Side-chain replacements in a minibinder against ThiS

The surface that this binder covered on ThiS, a bacterial sulfur carrier protein, was built around two strands rich in alanine, valine and isoleucine. Loops and a short, polar helix bordered this largely nonpolar patch. The binder was an 80-residue helical miniprotein. All the structures and binding effects described here were computed, and none was measured.

Target sequence: MRLIVNGAATDVVGPTVADLLATCLNDARPHGIAVAVNGEVVCRSDWPRWALAEADTVEIVTAVQGG

Starting binder sequence: PSEAEREEMRRRAANMVLKGGRQALRIKARQPLSPRANELLNQALAKIARLEASKDDDEVSRLFNEIVGLLNDFMEEVRQ

In silico complex, binder last:
Amino acid sequence: MRLIVNGAATDVVGPTVADLLATCLNDARPHGIAVAVNGEVVCRSDWPRWALAEADTVEIVTAVQGG
Amino acid sequence: PSEAEREEMRRRAANMVLKGGRQALRIKARQPLSPRANELLNQALAKIARLEASKDDDEVSRLFNEIVGLLNDFMEEVRQ
């Protein structure tokens, strides 16, 4: 399925927020991040079961890190 | 990253926690909250205000993590 992640089209294989994070970040449950789907914040405990749909808009935000 | 990039990351962090805070306030407006849920919400809102005022990357990072945790606990509390 294709999603809009942080403003960019992204193809994902699995159906959940956890699957998306594994694809995008090398970590299915990274620390220091928050996720919103279609403007709704999805709690970390819901990531493994939150089902994504075609063309969902996902925002992934991490804590500020030094370079 | 440049200072401009770090400032943008702080702004994105603030926007995300504000989004979560608005979700929590909508829940409060529609239903009575247990004393624990009210405490979690109040702590999260206070930290959100501090995060918005902060220009210290380490402080923003710590507050972001604390706020996300508090909002997660809030949602679990109201789910019951």

In the starting model, the binder's first and third helices lay against the target strands G32 to A36 and E59 to T62. Binder M16 and F64 sat on those strands, while the binder's C-terminal end reached the target helix formed by R44, S45 and D46. Each trial was made from the best design up to that point, called the baseline, and was compared with it.

1. The first trial combined R12->W and R79->E. Binder R12, in helix 1, hydrogen-bonded to the backbone of target I60 and lay against V61, while binder R79, in the terminal loop, formed a salt bridge with target D46 close to R49. Predicted binding strength for the variant was far lower than for the baseline. It could not be placed reliably on the target, so there were no new contacts to read. Losing the polar links at both ends of the interface may have been responsible, but the two effects could not be separated.

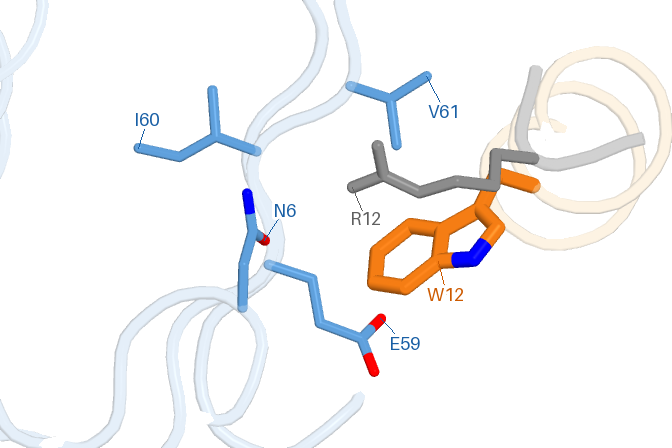
R12->W is shown with target N6, E59, I60 and V61, with the old side chain in gray, the new one in orange and the target residues in blue. Throughout, dashed lines are the polar contacts of just the one model drawn; the discussion ignores those that don't recur across predictions.

2. K19->L replaced a helix 1 lysine that touched target A36, G39 and V41 and paired with E59. In this variant, modelled recognition of the target was better, and it became the baseline. The leucine kept the contacts with G39 and V41, while binder R12 took over the salt bridge to E59. Binder N72 also exchanged its contact with target C43 for a hydrogen bond to the R44 backbone. An uncharged side chain probably suited the surroundings of V41 better, since partly burying a lysine costs some of its hydration.

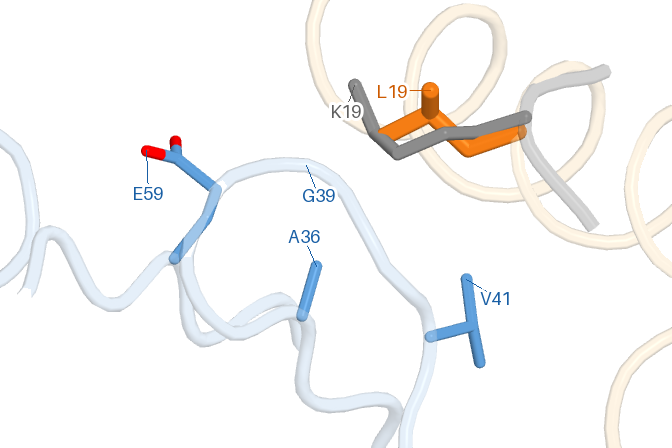
K19->L is shown with target A36, G39, V41 and E59.

3. S61->A removed a hydroxyl from helix 3, where the serine rested on target V64 and hydrogen-bonded to its backbone. The takeaway was that predicted binding held steady, and the serine stayed. The alanine touched target A63 instead. The hydrogen bond seemed to be worth little, as is common where water can supply an equivalent one.

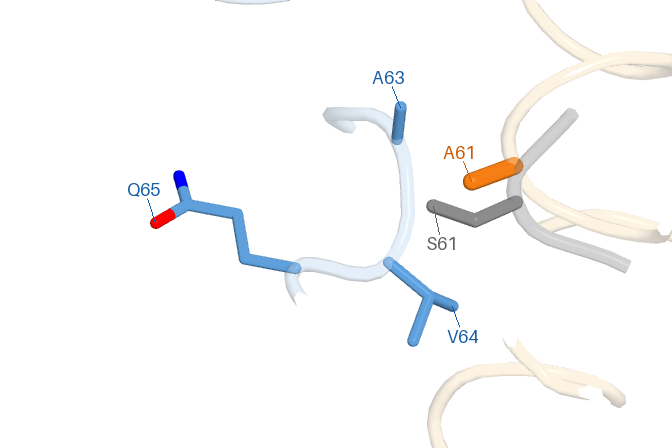
S61->A is shown with target A63, V64 and Q65.

4. A13->M lengthened a helix 1 residue that only grazed target V61. On this prediction, the replacement made binding stronger, and it was carried forward. The methionine lay across target V61 and A63, although binder S61 lost its hydrogen bond to target V64. The likely gain came from a longer side chain covering nonpolar surface that alanine could hardly reach.

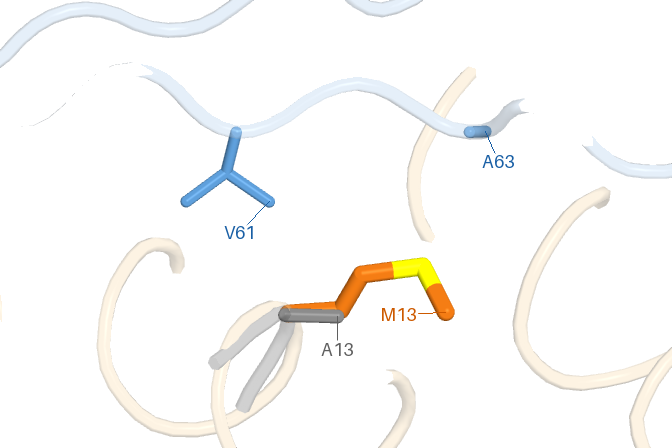
A13->M is shown with target V61 and A63.

5. D58->T changed a helix 3 aspartate that had no persistent contact with ThiS. Once it was made, the binder was expected to grip the target about as tightly as the baseline, which was retained. The threonine found no lasting partner either, presumably because it lay outside the main contact area.

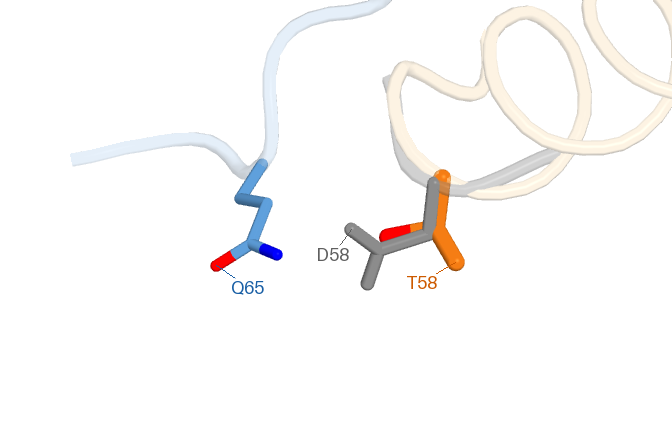
D58->T is shown with target Q65.

6. N72->Y put an aromatic ring in helix 3, where the asparagine hydrogen-bonded to the backbone of target R44. Its computed effect was to leave binding as it was, so the asparagine remained. The tyrosine leaned on target C43 and R44 and bonded to the I33 backbone. Elsewhere, binder F64 lost touch with target T62, and binder R79 lost a hydrogen bond to target S45. These gains and losses may have cancelled.

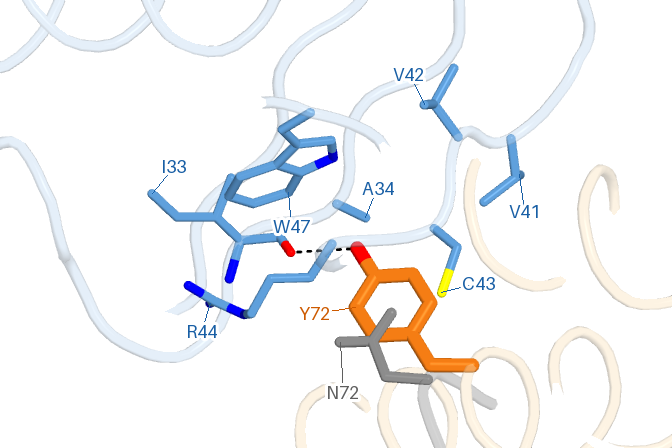
N72->Y is shown with target I33, A34, V41, V42, C43, R44 and W47.

7. R12->M and M16->H were made together in helix 1. R12 hydrogen-bonded to target N6 and the I60 backbone and touched V61, while M16 spread over target A34, V35, A36, E59 and V61. Binding strength in the prediction fell far below the baseline's, and the pair was dropped. The binder shifted, with M12 only brushing target I60 and V61, H16 resting on target A34, V35, V41 and V61, and F64 leaving target G32 and T62. A polar ring on the nonpolar strands and the loss of the arginine were both plausible causes.

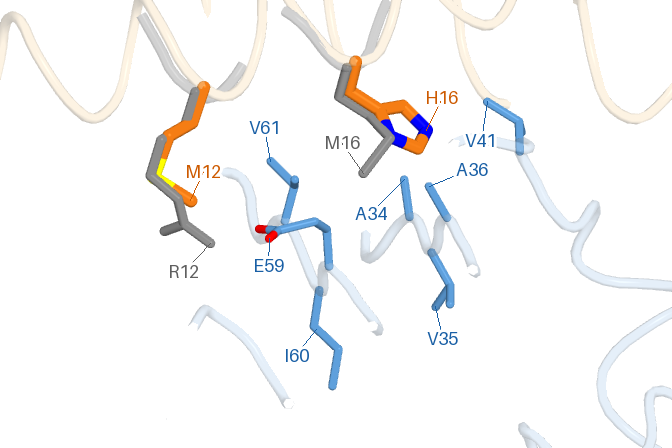
M16->H and R12->M are shown with target A34, V35, A36, V41, E59, I60 and V61.

8. E76->A shortened a helix 3 glutamate that hydrogen-bonded to target S45. Predicted recognition of the target was intact, and the baseline did not change. The alanine made no regular contact with ThiS, which suggested that this peripheral hydrogen bond had contributed little.

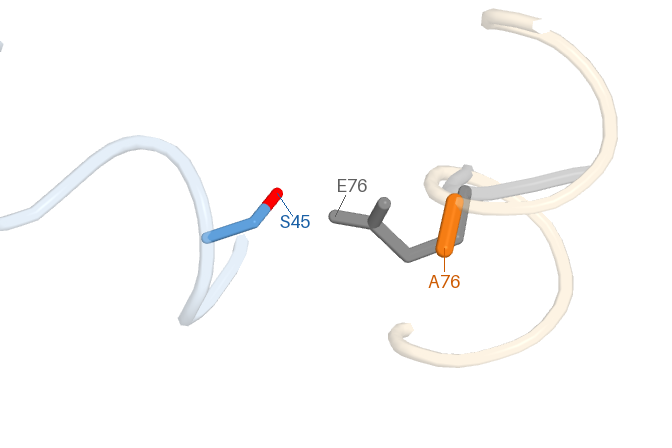
E76->A is shown with target S45.

9. This trial paired G20->Y in helix 1 with N65->A in helix 3. The glycine scarcely reached target V41, and the asparagine lay against target G32. The upshot was that computed binding improved, and both replacements entered the baseline. Y20 settled on target V41, and A65 met target H31. Helix 3 gained further contacts, with binder F64, V68 and N72 now touching target I33, A34 and C43 respectively, although F64 left target T62. Closer seating of both helices was a reasonable explanation, but neither replacement could be credited alone.

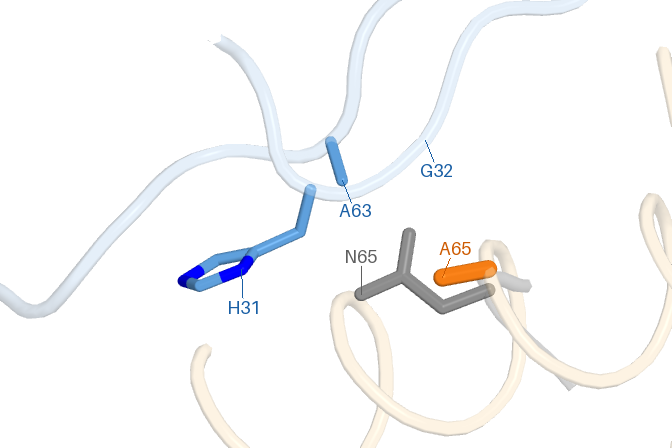
N65->A is shown with target H31, G32 and A63.

10. E76->A was next combined with R79->K. Both original residues hydrogen-bonded to target S45, and the arginine also paired with target D46. On this prediction, the pair made binding no different, and it was not adopted. A76 had no stable contact, whereas the lysine reproduced both of the arginine's interactions. Binder Y20 gained a contact with target C43 as binder N72 lost one. Either positive side chain apparently served beside D46.

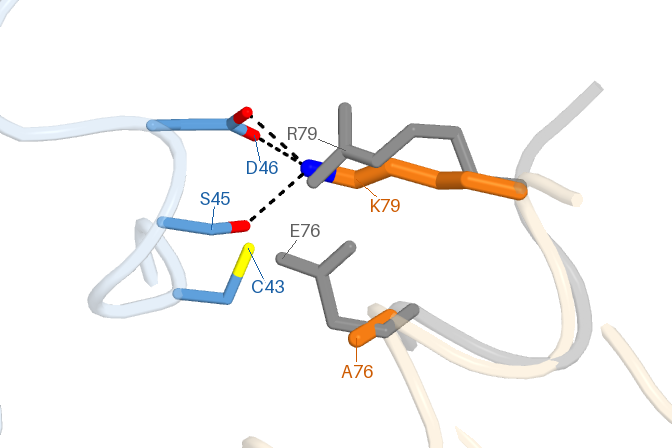
R79->K and E76->A are shown with target C43, S45 and D46.

11. Y20->L exchanged the helix 1 ring lying on target V41 for a branched aliphatic group. With this replacement, the binder was predicted to hold the target far more loosely than the baseline did, so the tyrosine was kept. The leucine still touched V41, but binder V68 and N72 lost target A34 and C43, while binder F64 regained target T62. The local contact did not explain so large a drop. Perhaps the broad ring helped to set how helix 3 lay on the target.

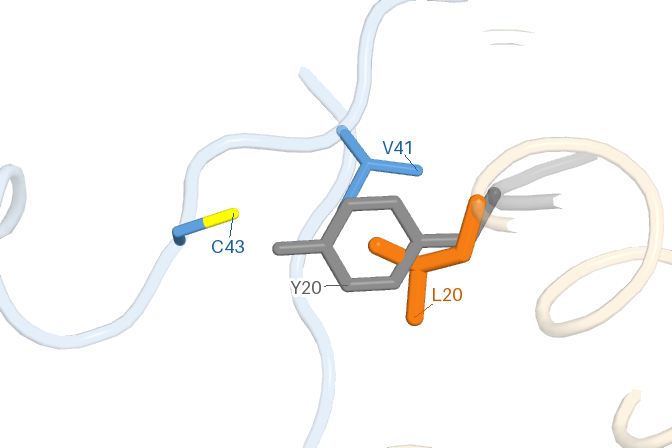
Y20->L is shown with target V41 and C43.

12. M13->K introduced a charge where the helix 1 methionine rested on target V61. What this did to modelled binding was to leave it about the same, and the methionine stayed. The lysine covered target V61 and A63 and hydrogen-bonded to the A63 backbone, with some rearrangement of nearby contacts. Taken with trial 4, this suggested that reach mattered here, with the hydrocarbon part of lysine standing in for methionine.

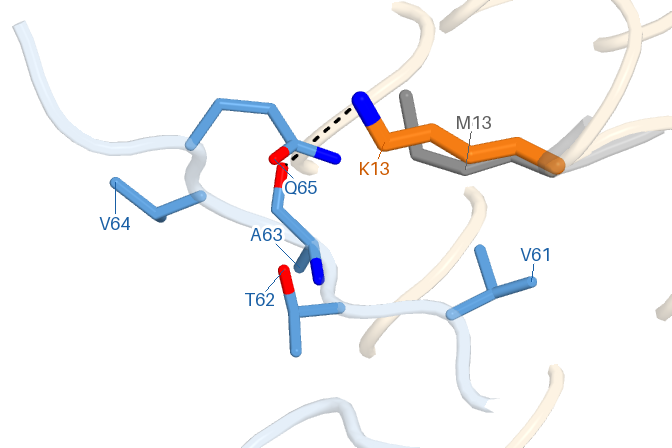
M13->K is shown with target V61, T62, A63, V64 and Q65.

13. N72->R replaced the helix 3 asparagine that touched target C43 and bonded to the R44 backbone. Predicted binding strength came out far lower than for the baseline, and the variant was set aside. No dependable bound arrangement emerged, so contacts could not explain the loss. Because the bulky tyrosine had been tolerated, albeit in an earlier baseline, repulsion from target R44 seemed likelier than size alone.

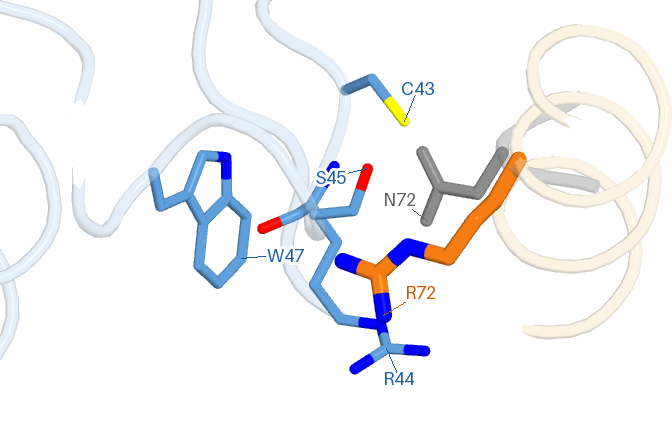
N72->R, laid onto the earlier design's pose, is shown with target C43, R44, S45 and W47.

14. L19->T put a smaller, more polar residue in place of the helix 1 leucine on target G39 and V41. Recognition of the target was preserved in the prediction, and the baseline kept its leucine. The threonine touched only V41. The benefit in trial 2 therefore probably owed more to removing the long, charged lysine than to any special fit of leucine.

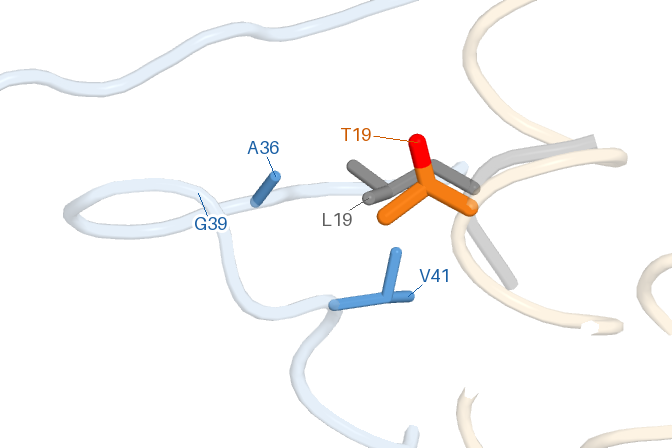
L19->T is shown with target A36, G39 and V41.

15. R12->K altered the helix 1 arginine that bonded to target N6 and the I60 backbone, paired with E59 and lay on V61. The takeaway here was that expected binding held level, and the arginine remained. The lysine merely skimmed V61, and binder M16 lost its contact with target V35, so the contacts did not account for the tolerance. A positive charge near target E59 may have been enough. Both large losses involving position 12 had removed that charge, though each included a second replacement.

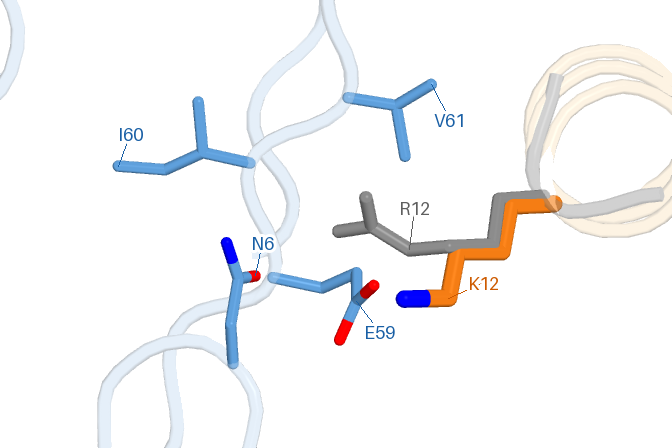
R12->K is shown with target N6, E59, I60 and V61.

16. D58->W and N72->E were combined in helix 3. The aspartate had only a glancing contact with target G66, while the asparagine touched target C43 and bonded to the R44 backbone. On this prediction, the pair made binding weaker, and it was not kept. W58 lay on target Q65 and G66, and E72 rested against target R44 and formed a salt bridge with it. However, binder F64 moved from target I33 to T62, and binder V68 lost target A34. The new peripheral contacts may have come at the expense of central packing, though either replacement could have caused that.

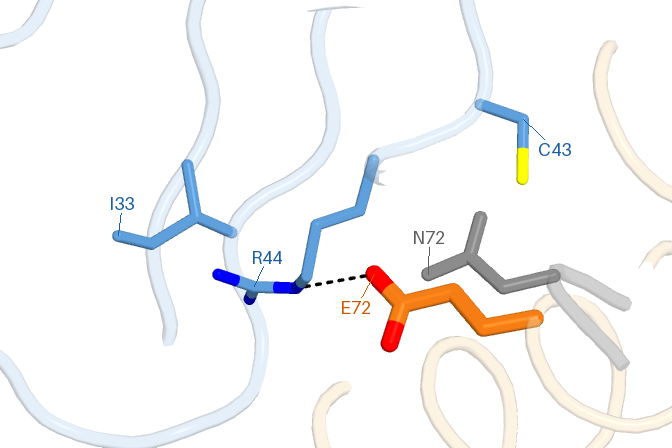
N72->E is shown with target I33, C43 and R44.

The best design overall was the baseline established in trial 9, which carried A13->M, K19->L, G20->Y and N65->A. Its predicted binding was far better than that of the starting design, and its interface was modelled with confidence.

Final binder sequence: PSEAEREEMRRRMANMVLLYGRQALRIKARQPLSPRANELLNQALAKIARLEASKDDDEVSRLFAEIVGLLNDFMEEVRQ

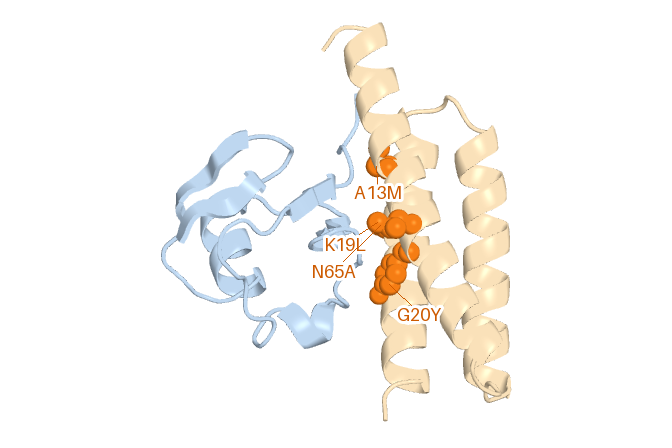
The whole final complex is shown with the target in pale blue, the binder in pale orange and the side chains that differ from the start as orange spheres.

The predictions favored a binder that covered the nonpolar strands of ThiS and the adjoining V41 with both helices. Binder M16 and F64 formed the center, supported by Q23, V68 and M75, although none of these was varied alone. Around them, the preferred side chains were a long one at position 13 (methionine or lysine), an uncharged one at 19 (leucine or threonine), and tyrosine at 20, which arrived together with alanine at 65. At the polar margins, arginine or lysine served at binder positions 12 and 79, near target E59 and D46, and a neutral hydrogen-bonding residue, asparagine or tyrosine, served at 72. Binder positions 58, 61 and 76 tolerated the small residues tried there.

The predictions disfavored alanine at binder position 13, lysine at 19, leucine at 20 and arginine at 72. They also went against R12->W with R79->E, R12->M with M16->H, and D58->W with N72->E, without singling out a member of any pair. Overall, they appeared to reward close packing on the target strands more than an added hydrogen bond or salt bridge at the edge.